# Minibinder design review: a sulfatase-modifying factor enzyme-like target

The target is the sulfatase-modifying factor enzyme-like domain-containing protein from Rugosimonospora.

Target sequence: MVWIPSGSCELGPVDGFWVDACPVTNQEFAAFTRETGYCPVACREAGQIQWRYPEGWDDHPVTDVSWVDAVAYAAWAGKALPTEAEWACAAHDALACDTGGAQPGGTRPVATGSPNGYGLYDVFGGVREWTADWHPIGGPVPLKVVKGGTRTGQPQPVHGHAGNIGFRCVVRTG

Starting binder sequence: RRLRSERSRRFLSRLYRQLFPDEGKSPEEIERRIDRIVEDYVRRGGDEDDDQQIIAAVSAVLEERAARQA

Here is the predicted structure of the unmutated complex.
């Protein structure tokens, strides 16, 4: 993890916090599912009892996880999902580009690009990432903010999942 | 019924708090709600000695609730 000092970004002030330098990997997520027996949404929809990922992709970002799946991992790890403001502050000096994250044929290993000024990898060059914040669009439908594609947060259903959406975690000091 | 493993209880309590931060429930209230879900699962024939199955069952209930949250 890397330290992000207290400050303000476009989305308001944040207290200092620790953030994962990389998105959560398949190997890290597998440790969680095997220890707990947790079955992510994609695993349940496929009628499986154990979550799996492609051979040789241990260090690829985990994807096809719902917002609830990401929160469950974070809770297990003693961490949390970043707010949209925390994510934006951590990504502050990174070049924004439209990435989509995943390419035809899947993802790529974490940390294959250059880190930003804080030492974060794959902020805009990786998969899109879940945050803790509700998206204001969509009435009673529960939508969460996803970052990493554009500078504006994008709505995603809580139970939705896609091959280009993963996450990273934070630890807040009290 | 209560979960047998302290680790499993801690995980589910943390999960609950992070899924529903605006409810403002105390740790004790969260634990009672999780215990009620576990009791209902066991009452319906679930295996009370299998923490992994209990985690899966409780997590599924919490996910369904989160998906209905306004």
């Amino acid at each position: 993890m890397v330290w992000i000092p207290s400050g303000s970004c476009e989305l308001g002030p944040v207290d200092g916090f620790w953030v994962d330098a990389c998105p959560v990997t398949n190997q890290e997520f597998a440790a969680f599912t095997r220890e707990t027996g947790y079955c992510p949404v994609a695993c349940r929809e496929a009628g499986q009892i154990q979550w799996r990922y492609p051979e040789g992709w241990d260090d690829h970002p985990v994807t096809d996880v719902s917002w609830v799946d990401a929160v469950a991992y974070a809770a297990w790890a003693g961490k949390a999902l970043p707010t949209e403001a925390e994510w934006a502050c951590a990504a502050h000096d990174a070049l924004a580009c439209d990435t989509g994250g995943a390419q035809p044929g899947g993802t790529r290993p974490v940390a294959t690009g250059s880190p930003n000024g804080y030492g974060l990898y794959d902020v805009f060059g990786g998969v899109r990432e879940w945050t803790a914040d509700w998206h204001p669009i969509g009435g009673p439908v529960p939508l969460k903010v996803v970052k990493g594609g554009t500078r504006t947060g994008q709505p995603q259903p809580v139970h939705g999942h896609a091959g280009n959406i993963g996450f990273r975690c934070v630890v807040r000091t009290g | 019924r209560r979960l047998r493993s302290e680790r499993s209880r801690r995980f589910l309590s943390r999960l609950y708090r992070q899924l529903f931060p605006d409810e403002g429930k105390s740790p004790e209230e969260i634990e009672r709600r999780i215990d009620r879900i576990v009791e209902d699962y066991v009452r319906r024939g679930g295996d009370e000695d299998d923490d992994q199955q209990i985690i899966a069952a409780v997590s599924a209930v919490l996910e369904e609730r989160a998906a209905r949250q306004a």

All structures and binding outcomes here are computed predictions, not measurements.

## Helix 3 and the binder's tail

If the binder is given glutamate 63 to leucine and glutamine 69 to lysine, it is predicted to bind far worse. Glu63, on helix 3, forms a salt bridge with target Arg44 that leucine cannot make, while Gln69 in the tail only grazes the target. No reliable binding pose emerges, and the starting sequence remains the working design.

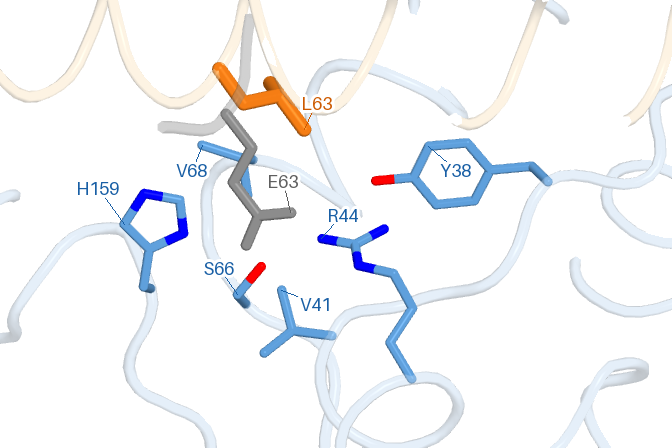
Glutamate 63 to leucine near target Arg44 and Val68, with the old side chain gray, the new one orange and target residues blue. In every panel, a dashed line is a polar contact in that particular model; the text counts only contacts that most of the models share.

Changing glutamate 23 to leucine and glutamine 69 to arginine seems to hurt predicted binding badly. Neither loop residue has much contact to lose, so the contacts do not explain why the pose becomes uncertain.

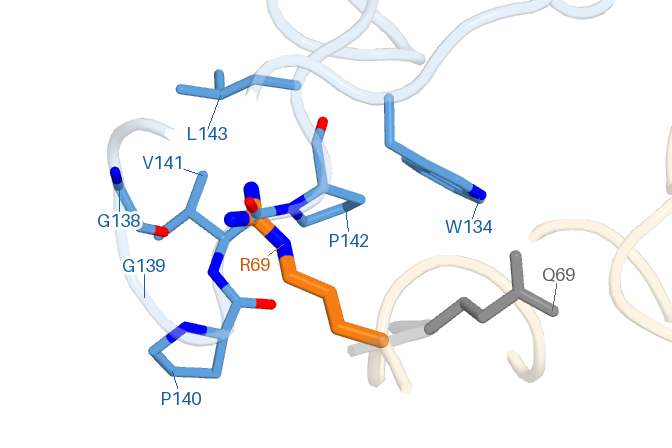
Glutamine 69 to arginine, overlaid on the earlier pose, near target Trp134 and Pro142.

The mutations glutamine 52 to isoleucine and glutamate 63 to lysine severely compromise predicted affinity. Isoleucine cannot replace Gln52's hydrogen bond to the backbone of target Arg34, and lysine may repel target Arg44. Without a dependable pose, both explanations are inferences.

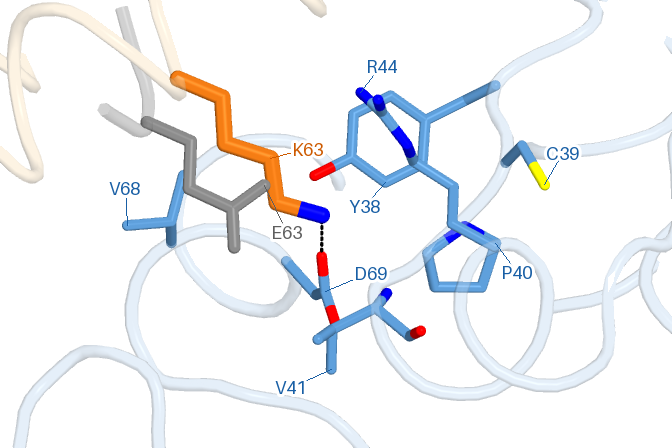
Glutamate 63 to lysine near target Arg44, Val68 and Asp69.

The variant with arginine 14 to leucine, leucine 15 to glycine and glutamine 69 to tyrosine shows a large predicted affinity loss. Its placement is unresolved. Arg14 originally rests on target Gly78, and Leu15 on target Val71 and Ala72. Glycine probably uncovers that hydrophobic patch and loosens helix 1.

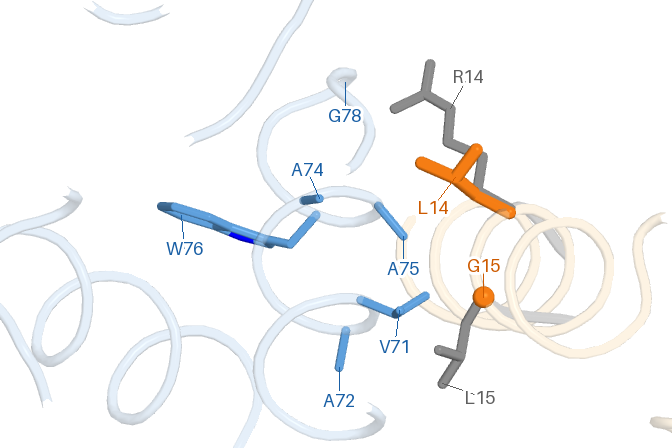
Arginine 14 to leucine and leucine 15 to glycine, overlaid on the earlier pose, near target Val71, Ala72 and Gly78.

Glutamine 52 to histidine with alanine 67 to leucine improves predicted binding. His52 still lies against target Thr36 and Gly37, but its hydrogen bond moves along the target backbone from Arg34 to Glu35. Leu67 settles on target His159, which alanine scarcely reaches. Binder Ile55 and Ala70 also gain packing, while Gln18 leaves target Val71. Either mutation could be responsible, and both enter the working design.

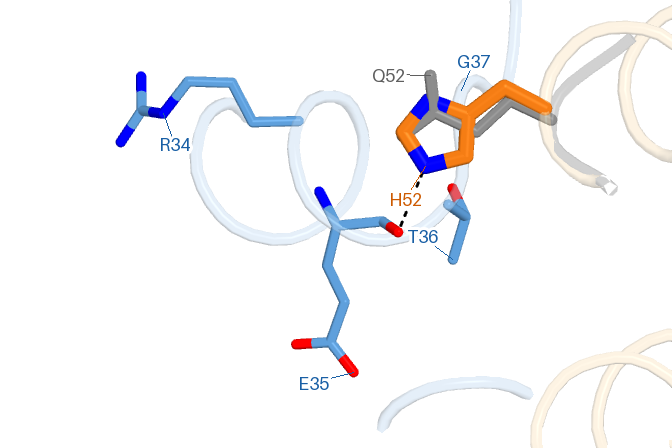
Glutamine 52 to histidine near target Arg34, Glu35, Thr36 and Gly37.

## Helices 1 and 3 around target residues 32 to 39

Given arginine 14 to tryptophan, alanine 56 to leucine and glutamine 69 to tyrosine, the binder is expected to bind far worse. In the working design, Arg14 now meets target Ala75, Gln69 meets target Trp134, and Ala56 skims target Gly37 and Cys39. The bulkier replacements may not fit, though no trustworthy pose confirms this.

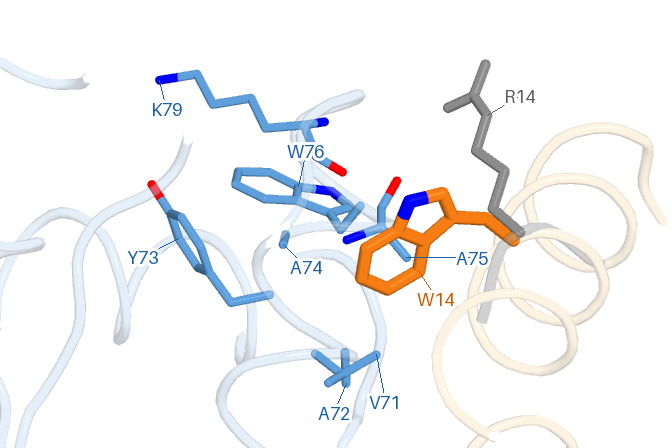
Arginine 14 to tryptophan, overlaid on the earlier pose, near target Ala75 and Trp76.

Changing phenylalanine 11 to tyrosine and glutamate 63 to methionine appears to hurt modelled binding greatly, leaving the pose unsettled. Phe11 nestles among target Phe32, Ala72, Ala75 and Trp76, a nonpolar pocket where an added hydroxyl may be costly to bury. Methionine also cannot form the salt bridge to target Arg44.

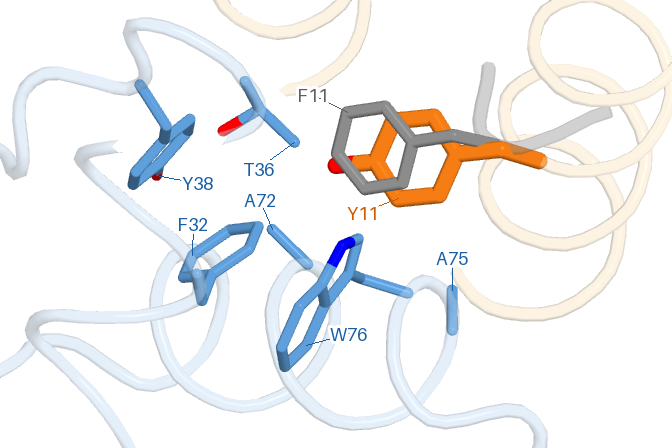
Phenylalanine 11 to tyrosine among target Phe32, Ala72, Ala75 and Trp76.

The mutations leucine 15 to glutamate and alanine 56 to proline sharply reduce computed affinity, and no clear pose remains. Glutamate would bring charge to target Val71 and Ala72, where leucine sits, and proline probably disrupts helix 3.

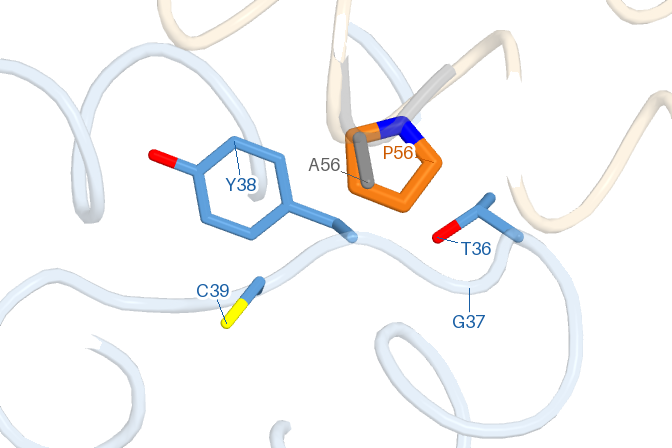
Alanine 56 to proline, overlaid on the earlier pose, near target Gly37 and Cys39.

For arginine 7 to leucine with glutamine 69 to asparagine, the prediction is a large affinity loss. Leucine cannot keep Arg7's salt bridge to target Glu35, and the shorter asparagine may miss target Trp134. The pose is too uncertain to check.

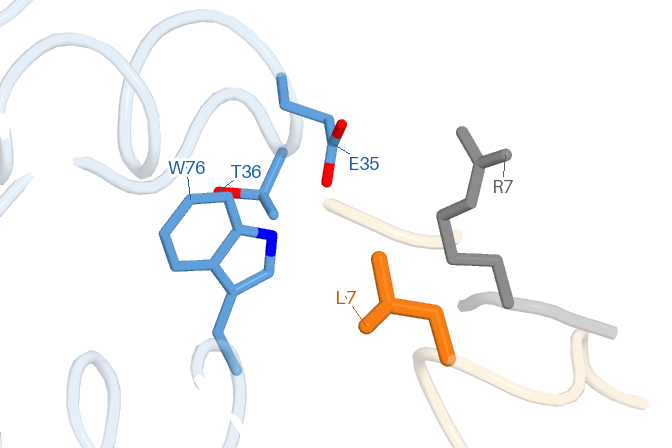
Arginine 7 to leucine near target Glu35, Thr36 and Trp76.

Alanine 56 to glutamine, serine 59 to alanine and alanine 70 to glutamine together improve predicted binding. The contacts offer little explanation: position 56 stays marginal, 59 stays against target Tyr38, and 70 loosens from target Pro142. Elsewhere, binder Phe11 gains target Thr36 and binder Ile55 loses target Tyr38. Alanine's helix preference may help at 59. All three mutations join the working design.

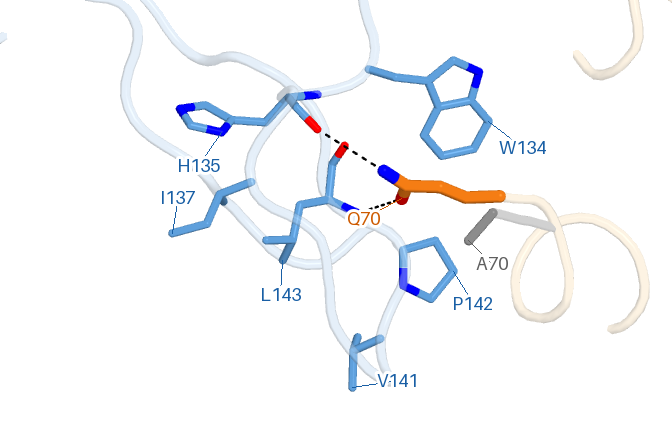
Alanine 70 to glutamine near target Val141, Pro142 and Leu143.

If the binder receives leucine 15 to isoleucine and histidine 52 to glutamate, it is predicted to bind far worse, with no convincing pose. Beta-branched isoleucine may suit the helix and target Val71 and Ala72 less well. Glutamate cannot donate a side-chain hydrogen bond to the backbone of target Glu35, and may be repelled by that residue's charge.

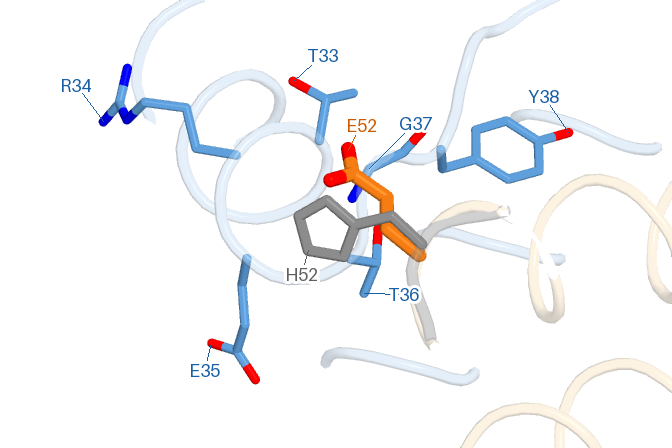
Histidine 52 to glutamate, overlaid on the earlier pose, near target Glu35, Thr36 and Gly37.

## The edges at target Ala75 and Pro142

Changing arginine 14 to leucine and glutamine 70 to glutamate seems to hurt predicted binding. Leu14 only brushes target Ala75, and Glu70 loses glutamine's faint contact with target Val141, Pro142 and Leu143. Arginine's longer reach may matter here.

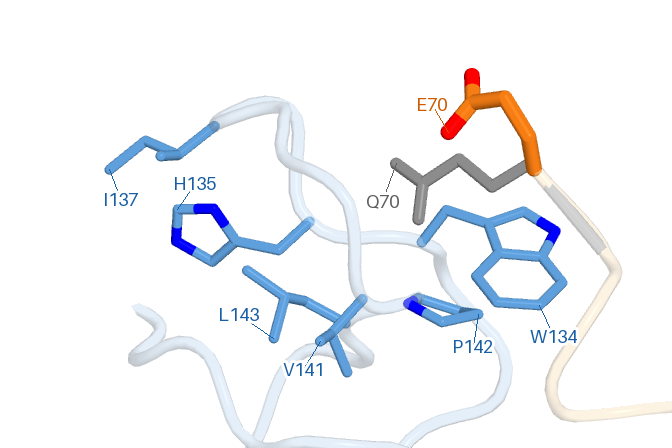
Glutamine 70 to glutamate near target Val141, Pro142 and Leu143.

The mutations arginine 14 to glutamine, glutamate 63 to isoleucine and glutamine 70 to valine greatly compromise modelled affinity. Gln14 keeps target Ala75, and Val70 gains packing against target Trp134 and Pro142. However, Ile63 retains target Val68 without the salt bridge, binder Leu19 leaves target Val68 and Val71, and binder Gln18 leaves target Ala80. Extra tail contact apparently cannot offset these losses.

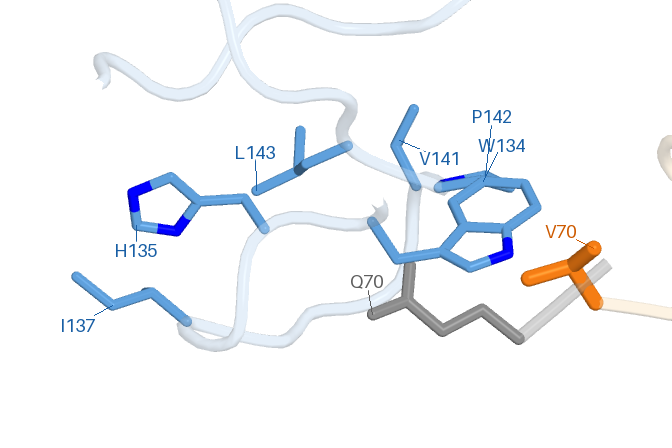
Glutamine 70 to valine near target Trp134 and Pro142.

The variant with arginine 14 to glutamate, leucine 19 to glutamate and glutamine 56 to methionine gives a steep predicted affinity loss. It cannot be placed reliably. Leu19 normally covers target Trp67, Val68 and Val71, so a charge on that nonpolar surface is one plausible cause.

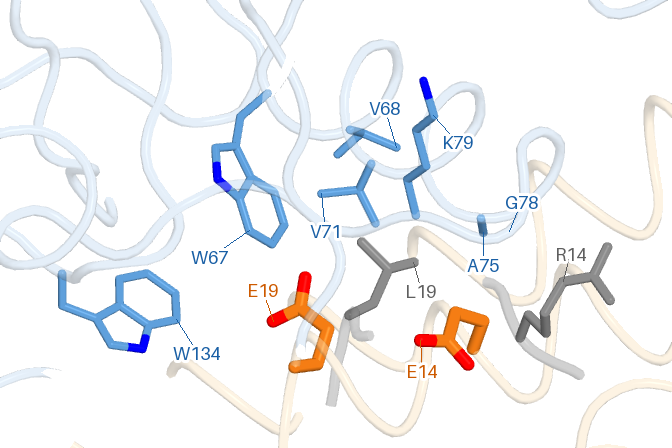
Leucine 19 to glutamate and arginine 14 to glutamate near target Trp67, Val68, Val71 and Ala75.

## Helix 1 and the contacts near target His159

Arginine 7 to tyrosine with leucine 67 to methionine greatly weakens predicted binding. The salt bridge to target Glu35 disappears, as does Leu67's packing against target Val158 and His159, and neither replacement finds a lasting contact. The binder shifts, with Phe11 losing target Thr36 and Arg14 losing target Ala75.

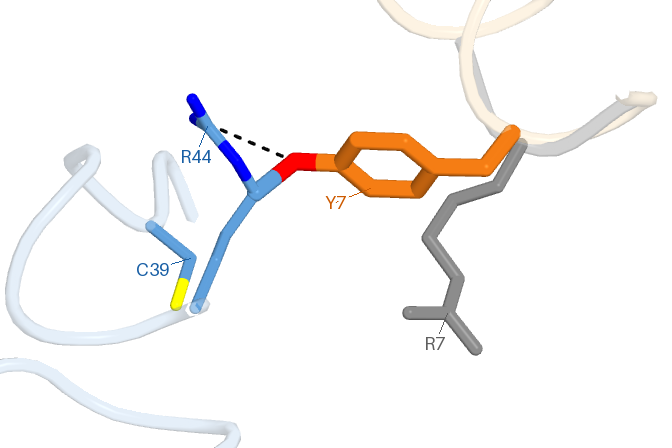
Arginine 7 to tyrosine, with the old binder overlaid on the new pose, near target Cys39 and Arg44.

Given phenylalanine 11 to isoleucine and leucine 67 to valine, the binder is expected to bind far worse. Both replacements are smaller and beta-branched, so they may underfill the pocket by target Phe32 and Trp76 and fall short of target His159. No firm pose is available to confirm this.

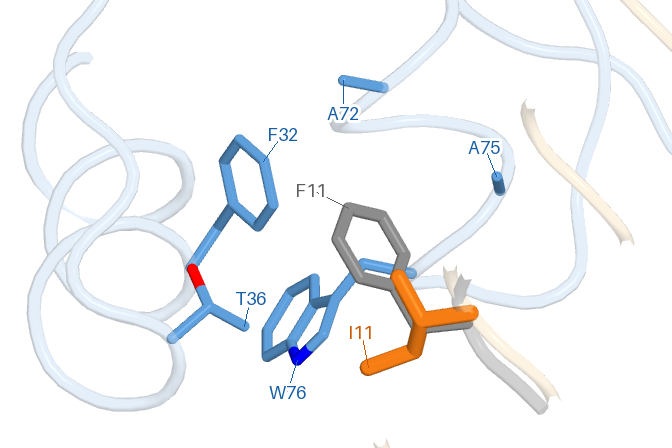
Phenylalanine 11 to isoleucine among target Phe32, Thr36, Ala72, Ala75 and Trp76.

Changing serine 8 to histidine and leucine 15 to tyrosine seems to help predicted binding. Where serine has no stable contact, His8 hydrogen-bonds to the backbone of target Glu35. Tyr15 keeps target Val71 and Ala72 and adds both packing against target Val68 and a hydrogen bond to its backbone, suiting a ring with a polar tip. Binder Glu63 also gains packing and a hydrogen bond with target Tyr38, plus a backbone hydrogen bond to target His159. The mutations' contributions cannot be separated, and the working design takes both.

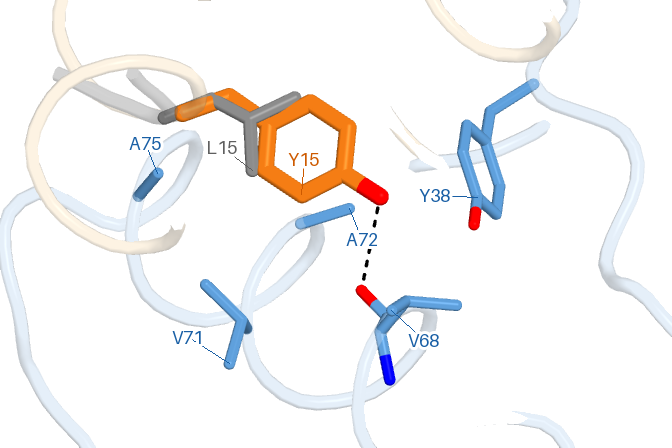
Leucine 15 to tyrosine near target Val68, Val71 and Ala72.

The mutations glutamine 18 to asparagine and glutamate 63 to aspartate compromise predicted affinity. Each shortens a side chain by one carbon. Asn18 loses the hydrogen bond to the backbone of target Lys79 and hardly reaches target Ala75. Asp63 forms a salt bridge with target Arg44, which Glu63 now lacks, but gives up target Tyr38. Binder Tyr15 also loses its packing against target Val68. Reach therefore seems to matter even when charge is preserved.

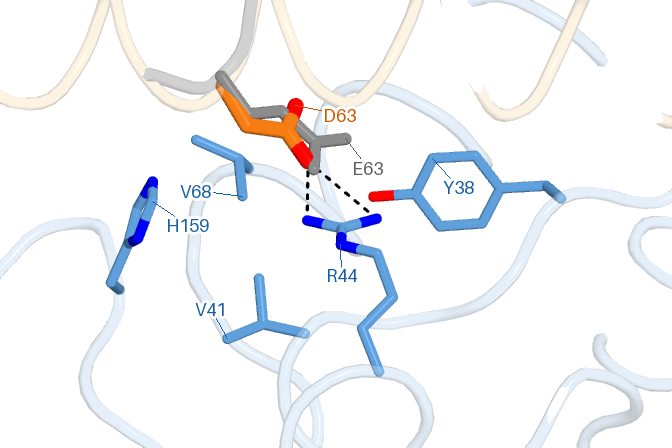
Glutamate 63 to aspartate near target Tyr38, Arg44, Val68 and His159.

## The whole interface

The best design carries His8, Tyr15, His52, Gln56, Ala59, Leu67 and Gln70. It is predicted to bind far better than the start, with a confidently modelled interface.

Best design sequence: RRLRSERHRRFLSRYYRQLFPDEGKSPEEIERRIDRIVEDYVRRGGDEDDDHQIIQAVAAVLEERALRQQ

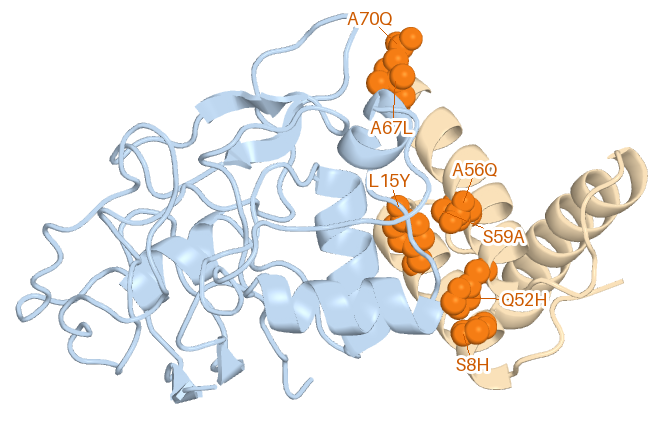
The whole complex, with the target pale blue, the binder pale orange and side chains that differ from the start as orange spheres.

Every variant combines mutations, so preferences at single positions are inferred. On helix 1, the predictions favor phenylalanine at 11 in the pocket by target Phe32 and Trp76, with tyrosine at 15 and leucine at 19 over target Val68 and Val71. Around this core, they favor Arg7 for target Glu35's charge, Arg14 against target Ala75, and His8 and Gln18 for hydrogen bonds to the target backbone.

On helix 3, they favor His52 and Gln56, which in the best design hydrogen-bond to the backbone of target Glu35 and Gly37 respectively. A small Ala59 and a full-length Glu63 suit target Tyr38, and Leu67 reaches target His159.

The predictions argue against acidic residues at binder positions 15, 19 and 52, glycine or proline within the contact helices, and replacing Arg7, Phe11 or Arg14. They also disfavor shortening Gln18 or Glu63, removing the charge at 63, and trading central contacts for packing at the tail.